# Mutating a minibinder against activation induced cytidine deaminase

The target is activation induced cytidine deaminase.

Target sequence: MDSLLMNHKKFLYHFKNVRWAKGRHETYLCYVVKRRDSATSFSLDFGHLRNKNGCHVELLFLRYISDWDLDPGRCYRVTWFTSWSPCYDCARHVADFLRGNPNLSLRIFTARLYFCEDRKAEPEGLRRLHRAGVQIAVMTFKPLYEVDDLRDAFRTLGL

Starting minibinder: DDDDLKFWEPIVIENPFSTSDVKTDPTKSEINDDGTYTLTVTITDPDGDEKTTTLTLDKNIRVTLFVTDDGSIVLFLLKK

The two are predicted to dock like this:
């Protein structure tokens, strides 16, 4: 997982809202898993995934978290940051997984809503996730200007 | 170089208000003498009530910021 830390420019390319979309076929999923350890402490795990071997990132994550040997007596809060929202089939699998693991909650922040023209089922997939208690929100890039380089240049010039 | 920067830690600043109709205002400070700066994010509801969150960051940490449609803020911290 650590070797899969995502490069900044690659991240922005895939997560920006694209006004005139080109074929961005890959889906990236950045995740945070927060486990409550005590009233005042928690453990964090974070990383990222991309589609591979024909498997969608959502299902790769479910496989990953299944290997965690989750403690049913602990609460796990999962946050996803995705470049595309889940397709219907992935949404169904995720909802089923959450039903079988009530100590795990999920919220999703997505850069773009995905619709498959051949199936028209994706709005129902998102509704199924919502009924399963998943918070879903769209996130929009807001550039944050780096001031340090500009101020150093101004100071050097005596302005 | 920007090409060497990688995402290090995501942080969510949750909207504390019952409405998603909020304004969000991020502000960066100048670099402090100890080599840090502050990032201040203010979320304001339609009634003018504010929630302010301040992070102190090493000067080598860059931040990528997203605003969500539910009024929360997502920060991705970046470091070489």
């Amino acid at each position: 997982m650590d070797s899969l830390l995502m490069n900044h420019k690659k991240f922005l390319y895939h997560f920006k809202n694209v006004r005139w979309a080109k074929g961005r076929h890959e889906t990236y999923l950045c995740y945070v898993v927060k486990r409550r350890d005590s009233a005042t402490s928690f453990s964090l795990d974070f990383g990222h995934l991309r589609n591979k071997n024909g498997c969608h990132v959502e299902l790769l994550f479910l496989r990953y978290i299944s290997d965690w040997d989750l403690d049913p007596g602990r609460c796990y809060r999962v946050t996803w940051f995705t470049s595309w929202s889940p397709c219907y089939d992935c949404a169904r699998h995720v909802a089923d997984f959450l039903r079988g693991n009530p100590n795990l909650s999920l919220r999703i922040f997505t850069a773009r809503l995905y619709f498959c023209e051949d199936r028209k089922a994706e709005p129902e997939g998102l509704r199924r996730l919502h009924r399963a208690g998943v918070q879903i929100a769209v996130m929009t890039f807001k550039p944050l200007y780096e001031v340090d380089d500009l101020r150093d240049a101004f100071r050097t010039l005596g302005l | 170089d920007d090409d060497d920067l990688k995402f290090w830690e995501p942080i969510v600043i949750e909207n504390p208000f019952s409405t998603s109709d909020v304004k969000t205002d991020p502000t960066k400070s100048e670099i402090n003498d100890d080599g840090t700066y502050t990032l201040t994010v203010t979320i304001t509801d339609p009634d003018g009530d504010e929630k302010t969150t301040t992070l102190t960051l090493d000067k080598n940490i860059r931040v990528t910021l997203f605003v969500t449609d539910d009024g929360s803020i997502v920060l991705f911290l970046l470091k070489k």

Every structure and outcome here is a computed prediction, and none has been confirmed by experiment.

## Arg62 to His and Val63 to Asn

The binder's Arg62 grazes target His8 and Glu146, while its Val63 rests against target Leu144. What happens when they become histidine and asparagine?

Prediction: Predicted affinity falls sharply, and the starting design remains the running best. No reliable bound structure emerges, so contacts cannot show which mutation is responsible.

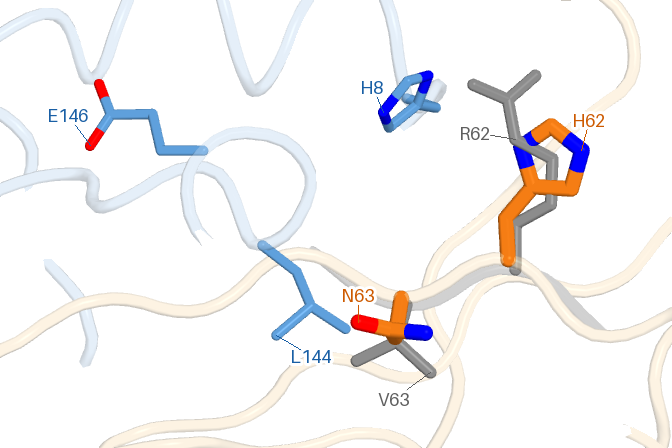
Arg62 to His and Val63 to Asn near target His8, Leu144 and Glu146, with old side chains gray, new ones orange and target residues blue. Only one of the repeated predictions is pictured each time, with dashes for its possible hydrogen bonds; the discussion ignores those that don't recur across predictions.

## Phe7 to Leu

Binder Phe7 lies against target Met6, Phe11 and Cys30, and its backbone hydrogen-bonds to that of Met6. How does a smaller, nonaromatic leucine fare?

Prediction: The mutant is predicted to bind more tightly and becomes the running best. Leu7 pairs its backbone with target Leu4 instead. Elsewhere, binder Thr64 gains contact with target Phe11, and binder Val63 leaves target Leu144. Leucine may let this strand settle into a more favorable alignment with the target's N-terminal strand.

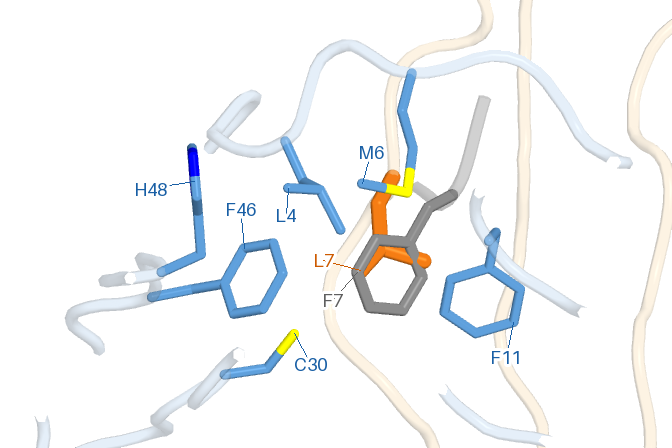
Phe7 to Leu among target Leu4, Met6, Phe11 and Cys30.

## Asp1 to Pro and Glu9 to Asp

Binder Asp1 only brushes target Asn7, and binder Glu9 leans on target Leu44. What do a terminal proline and a shorter acid do?

Prediction: Binding is much less likely, by the model, which finds no convincing complex. Aspartate keeps the charge, so lost reach at position 9 could matter, though neither mutation is tested alone.

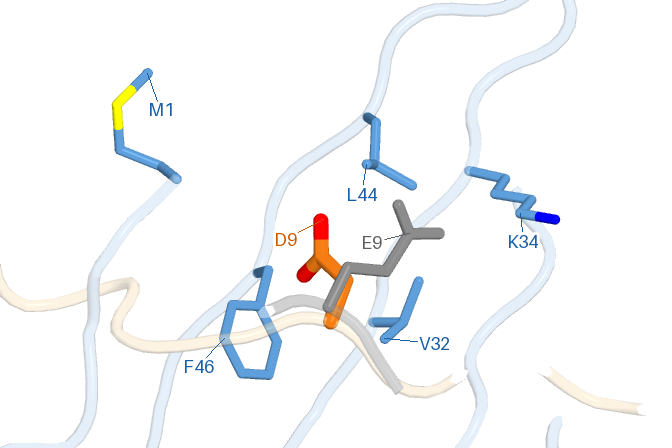
Glu9 to Asp, overlaid on the running best's pose, near target Val32, Lys34, Leu44 and Phe46.

## Lys6 to Asp and Asp69 to Leu

Binder Lys6 touches target Leu5. In a binder loop, Asp69 sits against target Ala137 and Val138 and hydrogen-bonds to the latter's backbone. What if they become aspartate and leucine, respectively?

Prediction: Predicted affinity falls steeply. Asp6 still touches target Leu5. Leu69 contacts target Val138 and Thr140 and keeps the backbone pairing, but its side chain cannot hydrogen-bond. Binder Thr24 and Pro26 also lose target Lys142, and binder Phe66 loses target Phe15. The missing polar bond may contribute, as may the charge reversal.

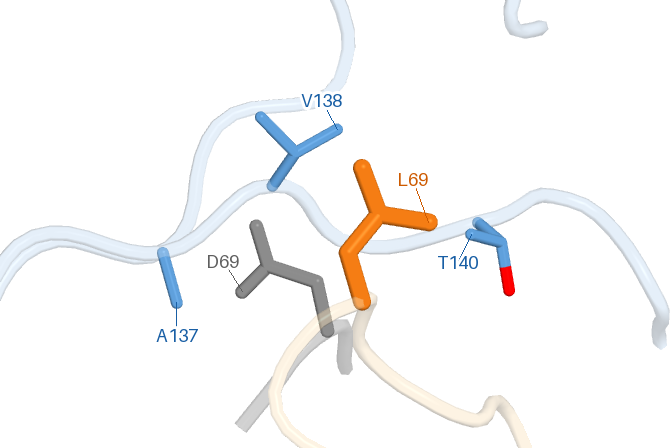
Asp69 to Leu beside target Ala137, Val138 and Thr140.

## Ser29 to Arg and Phe66 to Val

Binder Ser29 skims target Glu146, while binder Phe66 nestles among target Phe11, Phe15, Met139, Thr140 and Phe141. How do arginine and valine compare?

Prediction: This mutant is predicted to bind far more weakly and has no dependable placement. Valine probably cannot fill the aromatic pocket that the ring occupies, although the arginine could share the blame.

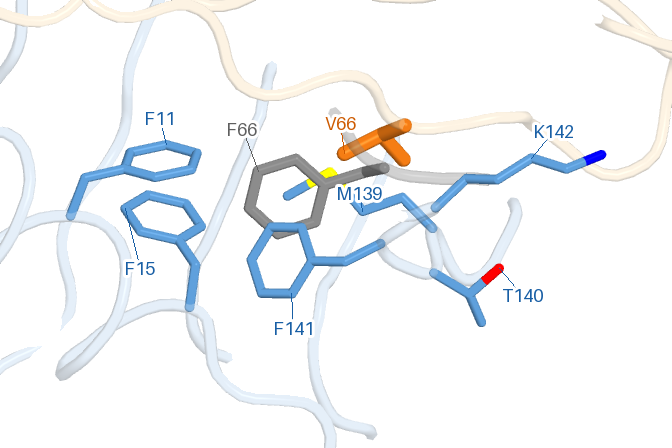
Phe66 to Val among target Phe11, Phe15, Met139 and Phe141.

## Glu9 to Ser and Glu14 to Asp

Binder Glu9 contacts target Leu44, and binder Glu14 forms a salt bridge with target Arg107. What follows from shortening them to serine and aspartate?

Prediction: Predicted affinity falls, and the binder shifts. Ser9 only grazes the target, while Asp14 bridges to target Lys34 and Arg77 instead. Binder Val63 gains a backbone bond to target Leu144, but binder Val12 loses target Arg107 and Phe109. The longer glutamates may help hold this region in place.

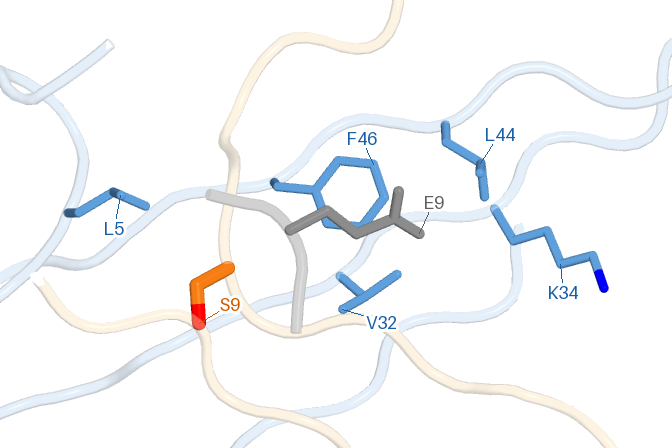
Glu9 to Ser near target Leu5, Lys34, Leu44 and Phe46.

## Lys28 to Leu and Phe76 to Arg

Binder Lys28 touches target Leu144 and Glu146 and makes backbone bonds with target Tyr145 and Val147. Binder Phe76 presses against target Phe11, Phe81 and Met139. What comes of leucine at 28 and arginine at 76?

Prediction: By the model, the mutant is far less likely to bind, and its position is uncertain. Burying arginine's charge among nonpolar side chains is a plausible cause, but the two effects are not separated.

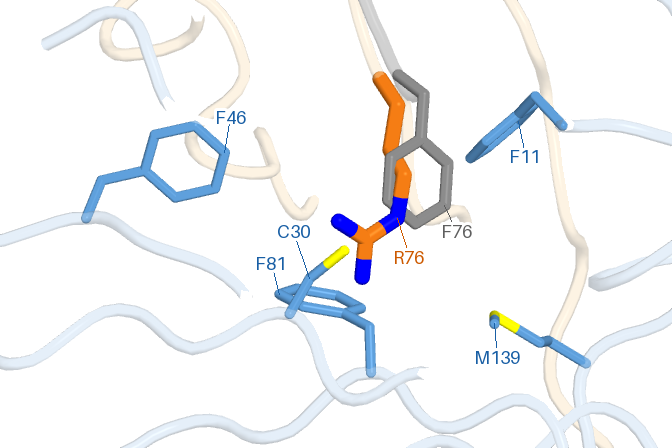
Phe76 to Arg, overlaid on the running best's pose, facing target Phe11, Phe81 and Met139.

## Asp3 to Leu and Lys6 to Val

Binder Asp3 lightly touches target Met6 and Asn7, and binder Lys6 lies on target Leu5. What if hydrophobic leucine and valine replace these charges?

Prediction: There is a large fall in predicted affinity, with no trustworthy complex. The modest contacts of the old residues do not explain it.

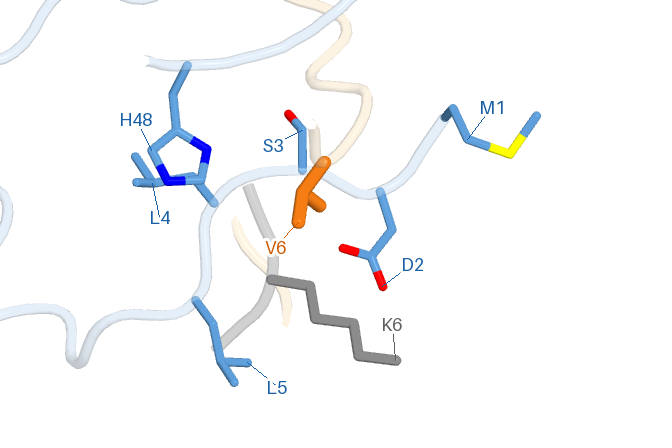
Lys6 to Val, overlaid on the running best's pose, near target Leu4, Leu5 and His48.

## Asp4 to Pro

Asp4, in the binder's first strand, makes only glancing contact with target Leu5. How does proline fare here?

Prediction: Much weaker binding is predicted, and no clear binding mode remains. Proline lacks a backbone NH and restricts backbone angles, so it probably disrupts the strand that pairs with the target.

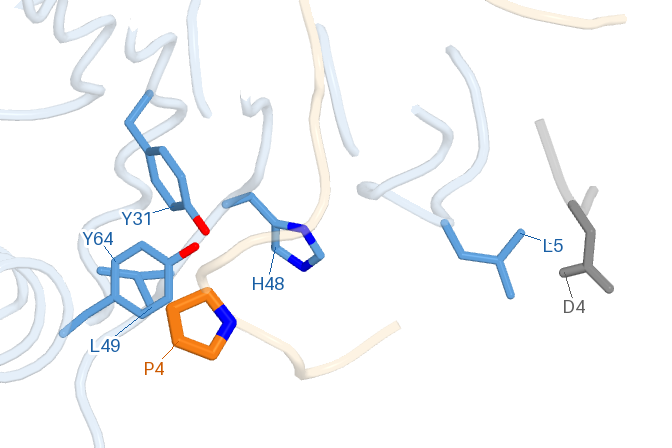
Asp4 to Pro, overlaid on the running best's pose, near target Leu5, Tyr31 and His48.

## Arg62 to Lys and Val74 to Arg

Binder Arg62 has no consistent partner in the running best, whereas binder Val74 meets target Phe81, Phe109 and Met139. What do lysine at 62 and arginine at 74 bring?

Prediction: Predicted affinity falls a long way, leaving no credible bound arrangement. A long, charged side chain on a hydrophobic patch seems the likelier cause, though this pair cannot establish that.

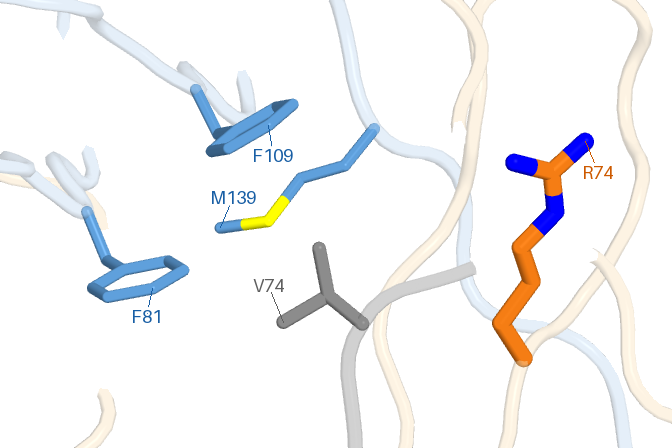
Val74 to Arg, overlaid on the running best's pose, against target Phe81, Phe109 and Met139.

## Pro26 to Glu and Leu65 to Trp

Binder Pro26 rests on target Lys142 and Leu144. Binder Leu65 also touches that lysine and pairs with its backbone. What happens with glutamate and tryptophan?

Prediction: The model makes binding much less likely and cannot place the binder reliably. Tryptophan might crowd the paired strands, or glutamate might sit poorly beside target Leu144.

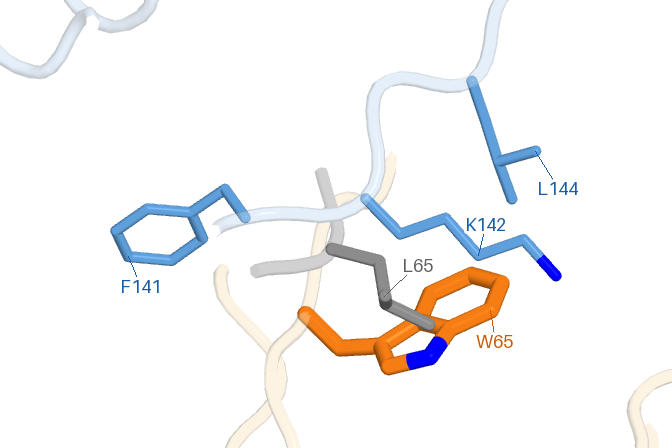
Leu65 to Trp beside target Phe141, Lys142 and Leu144.

## Leu65 to Val

What if binder Leu65, with its packing and backbone bond to target Lys142, becomes the smaller valine?

Prediction: Predicted affinity is essentially unchanged, and the running best keeps leucine. Val65 preserves both interactions and also touches target Leu144. Valine suits strands, and backbone pairing may matter more here than the choice between these aliphatic side chains.

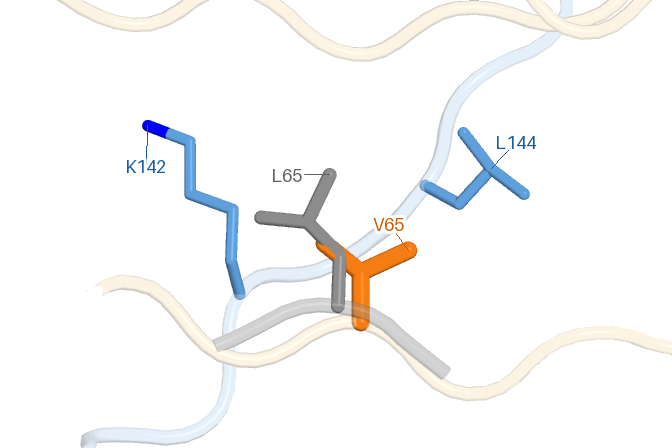
Leu65 to Val beside target Lys142 and Leu144.

## Phe76 to Ser

Binder Phe76 covers target Phe11, Phe81 and Met139. What does a small, polar serine do in its place?

Prediction: The mutant is predicted to bind much more weakly, with no well-defined complex. This mutation comes alone and adds no charge, which suggests that losing the ring's hydrophobic packing is enough to undermine the interface.

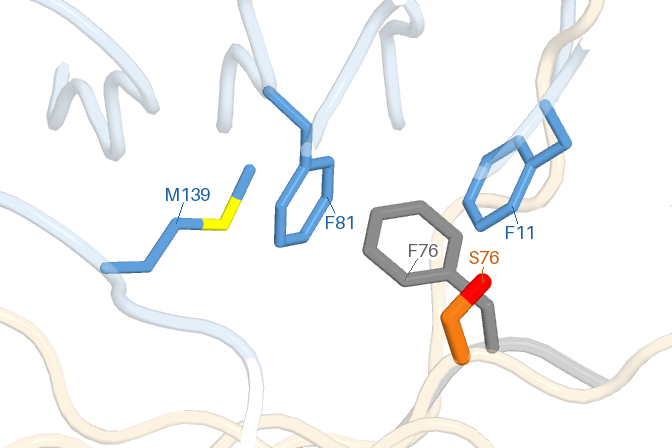
Phe76 to Ser, overlaid on the running best's pose, facing target Phe11, Phe81 and Met139.

## Pro26 to Leu and Glu30 to Tyr

Binder Pro26 contacts target Lys142 and Leu144, and binder Glu30 sits near the like charge of target Asp148. How do leucine and tyrosine perform?

Prediction: Predicted affinity falls heavily despite the removal of a possible repulsion. With no reliable structure to inspect, the cause stays unclear.

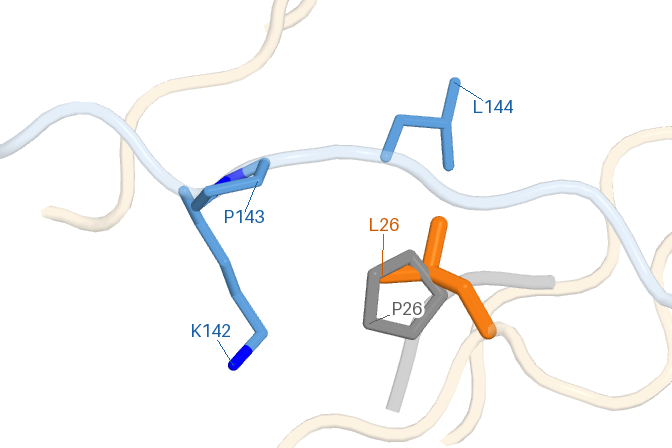
Pro26 to Leu, overlaid on the running best's pose, beside target Lys142, Pro143 and Leu144.

## Pro26 to Val and Asp69 to Ser

Binder Pro26 lies against target Lys142 and Leu144, while binder Asp69 touches target Ala137 and hydrogen-bonds to target Val138. What about valine and serine?

Prediction: Predicted affinity rises, and both mutations join the running best. Val26 touches target Leu144, and Ser69 keeps the hydrogen bonding to target Val138, although binder Thr24 loses its bond to target Lys142. Valine may suit the strand better than proline, and serine may supply the polar bond without the cost of desolvating a charge. Either could account for the gain.

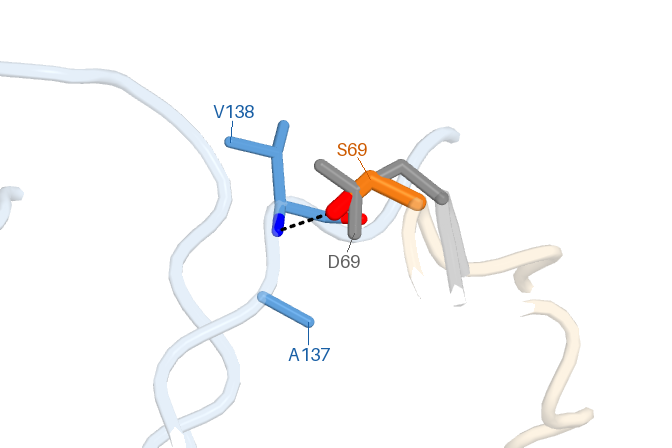
Asp69 to Ser beside target Ala137 and Val138.

## Trp8 to Ile and Ile73 to Val

Binder Trp8 leans on target Leu5 and Phe46, while binder Ile73 makes no lasting contact with the target. What does trimming them to isoleucine and valine do?

Prediction: Tighter binding is predicted, making this the running best. Ile8 merely brushes target Phe46, and Val73 stays out of contact. Binder Leu5 and Leu7 gain backbone bonds to target Met6 and Leu4, respectively, and binder Asp2 replaces Asp3 against target Lys9. Removing the bulky ring may let the strands pair more closely, though Val73 could contribute indirectly.

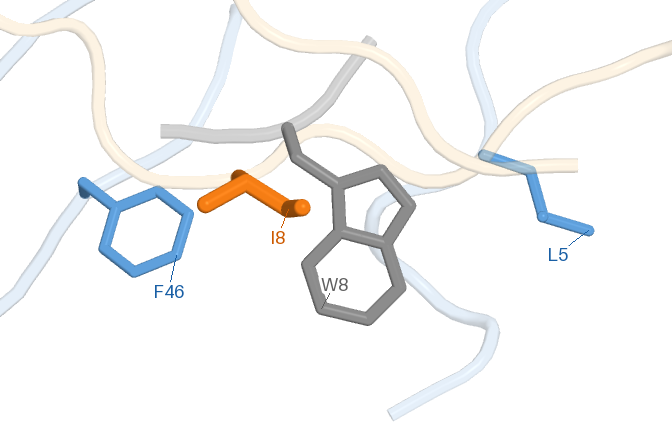
Trp8 to Ile near target Leu5 and Phe46.

## Arg62 to Glu and Phe76 to Tyr

Binder Arg62 now hydrogen-bonds to target His8, and binder Phe76 sits among target Phe11, Cys30, Phe81 and Met139. What follows from glutamate's opposite charge and tyrosine's added hydroxyl?

Prediction: The mutant is far less likely to bind, by the model. Glu62 hardly reaches target His8, and Tyr76 retains only target Phe11 and Phe81. The backbone bonds from binder Leu5 and Leu7 disappear too. Both the lost arginine bond and a hydroxyl in a nonpolar pocket could be costly.

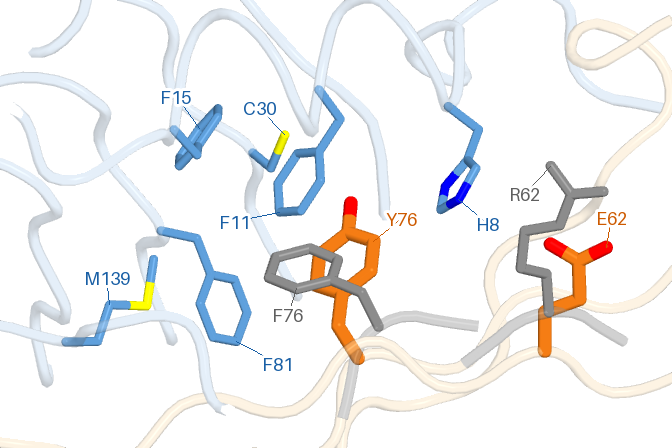
Phe76 to Tyr and Arg62 to Glu with target His8, Phe11, Cys30, Phe81 and Met139.

## Leu7 to Phe and Val74 to Leu

Binder Leu7 pairs with the backbone of target Leu4 and also touches target Met6, Phe46 and Gly47. Binder Val74 meets target Phe81, Phe109 and Met139. What if they grow to phenylalanine and leucine?

Prediction: The mutant is predicted to bind more weakly. Leu74 keeps the same partners, but Phe7 trades its contacts for target Phe11, and binder Leu5 loses its backbone bond. Position 7 is the likelier cause, consistent with the earlier Phe7 to Leu result.

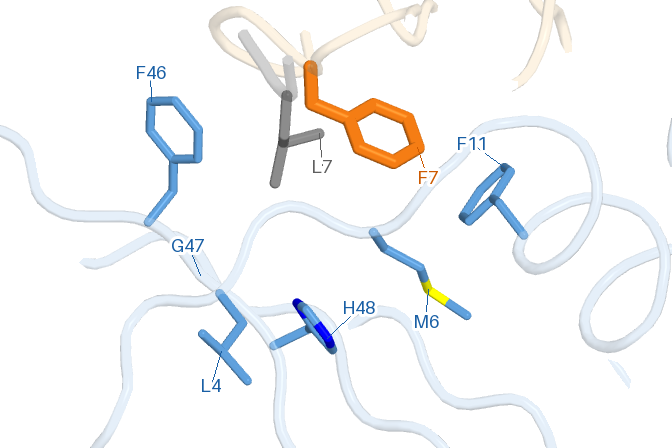
Leu7 to Phe among target Leu4, Met6, Phe11 and Phe46.

## Val12 to Leu and Phe76 to Ile

Binder Val12 touches target Phe81, Arg107 and Phe109, and binder Phe76 contacts target Phe11, Cys30, Phe81 and Met139. How do leucine and isoleucine, both still hydrophobic, compare?

Prediction: Predicted affinity falls sharply, and no convincing complex forms. Shape probably matters as well as hydrophobicity, although either mutation could be responsible.

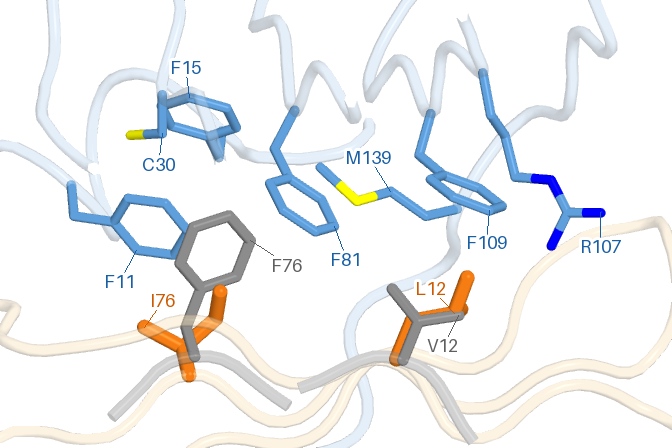
Phe76 to Ile and Val12 to Leu with target Phe11, Phe81, Arg107, Phe109 and Met139.

## The overall best design

The best design carries Phe7 to Leu, Trp8 to Ile, Pro26 to Val, Asp69 to Ser and Ile73 to Val. It is predicted to bind far more tightly than the start, with a confidently modelled interface.

Final sequence: DDDDLKLIEPIVIENPFSTSDVKTDVTKSEINDDGTYTLTVTITDPDGDEKTTTLTLDKNIRVTLFVTSDGSVVLFLLKK

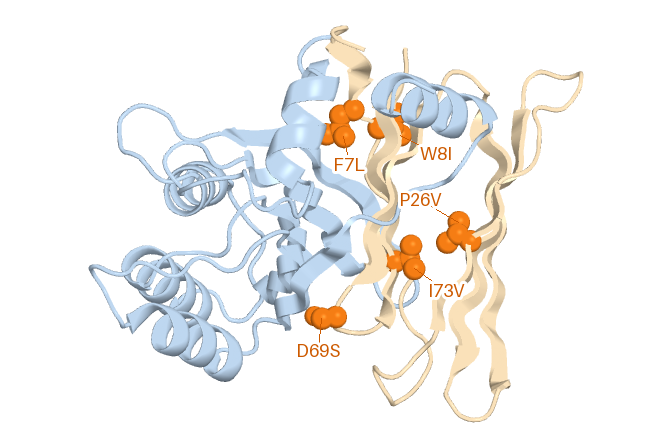
The whole final complex, with the target pale blue, the binder pale orange and side chains that differ from the start as orange spheres.

## What this target wants from a binder

The predictions favor backbone pairing along two stretches. Binder residues 3, 5 and 7 pair with target His8, Met6 and Leu4, while binder residues 65, 67 and 69 pair with target Lys142, Thr140 and Val138. On the binder, leucine is preferred to phenylalanine at 7, and leucine or valine serves at 65. Isoleucine at 8, valine at 26 and a small hydrogen-bonding residue at 69 also look favorable, on the evidence of paired mutations.

Between these stretches, the predictions favor a closely fitted hydrophobic core. Binder Phe66 and Phe76, with the compact Val12 and Val74, cover target Phe11, Phe15, Phe81, Phe109, Met139 and Phe141. The case for phenylalanine at 76 is the most direct. At the rim of the final model, binder Glu9 forms a salt bridge with target Lys34, binder Glu14 with target Arg77 and Arg107, and binder Lys28 with target Glu146, while binder Arg62 hydrogen-bonds to target His8.

The clearest things to avoid are proline at binder position 4 and a small polar residue at 76. Paired mutations also argue against putting charge in the core, shrinking Phe66, shortening the rim glutamates, or replacing Lys6 or Arg62.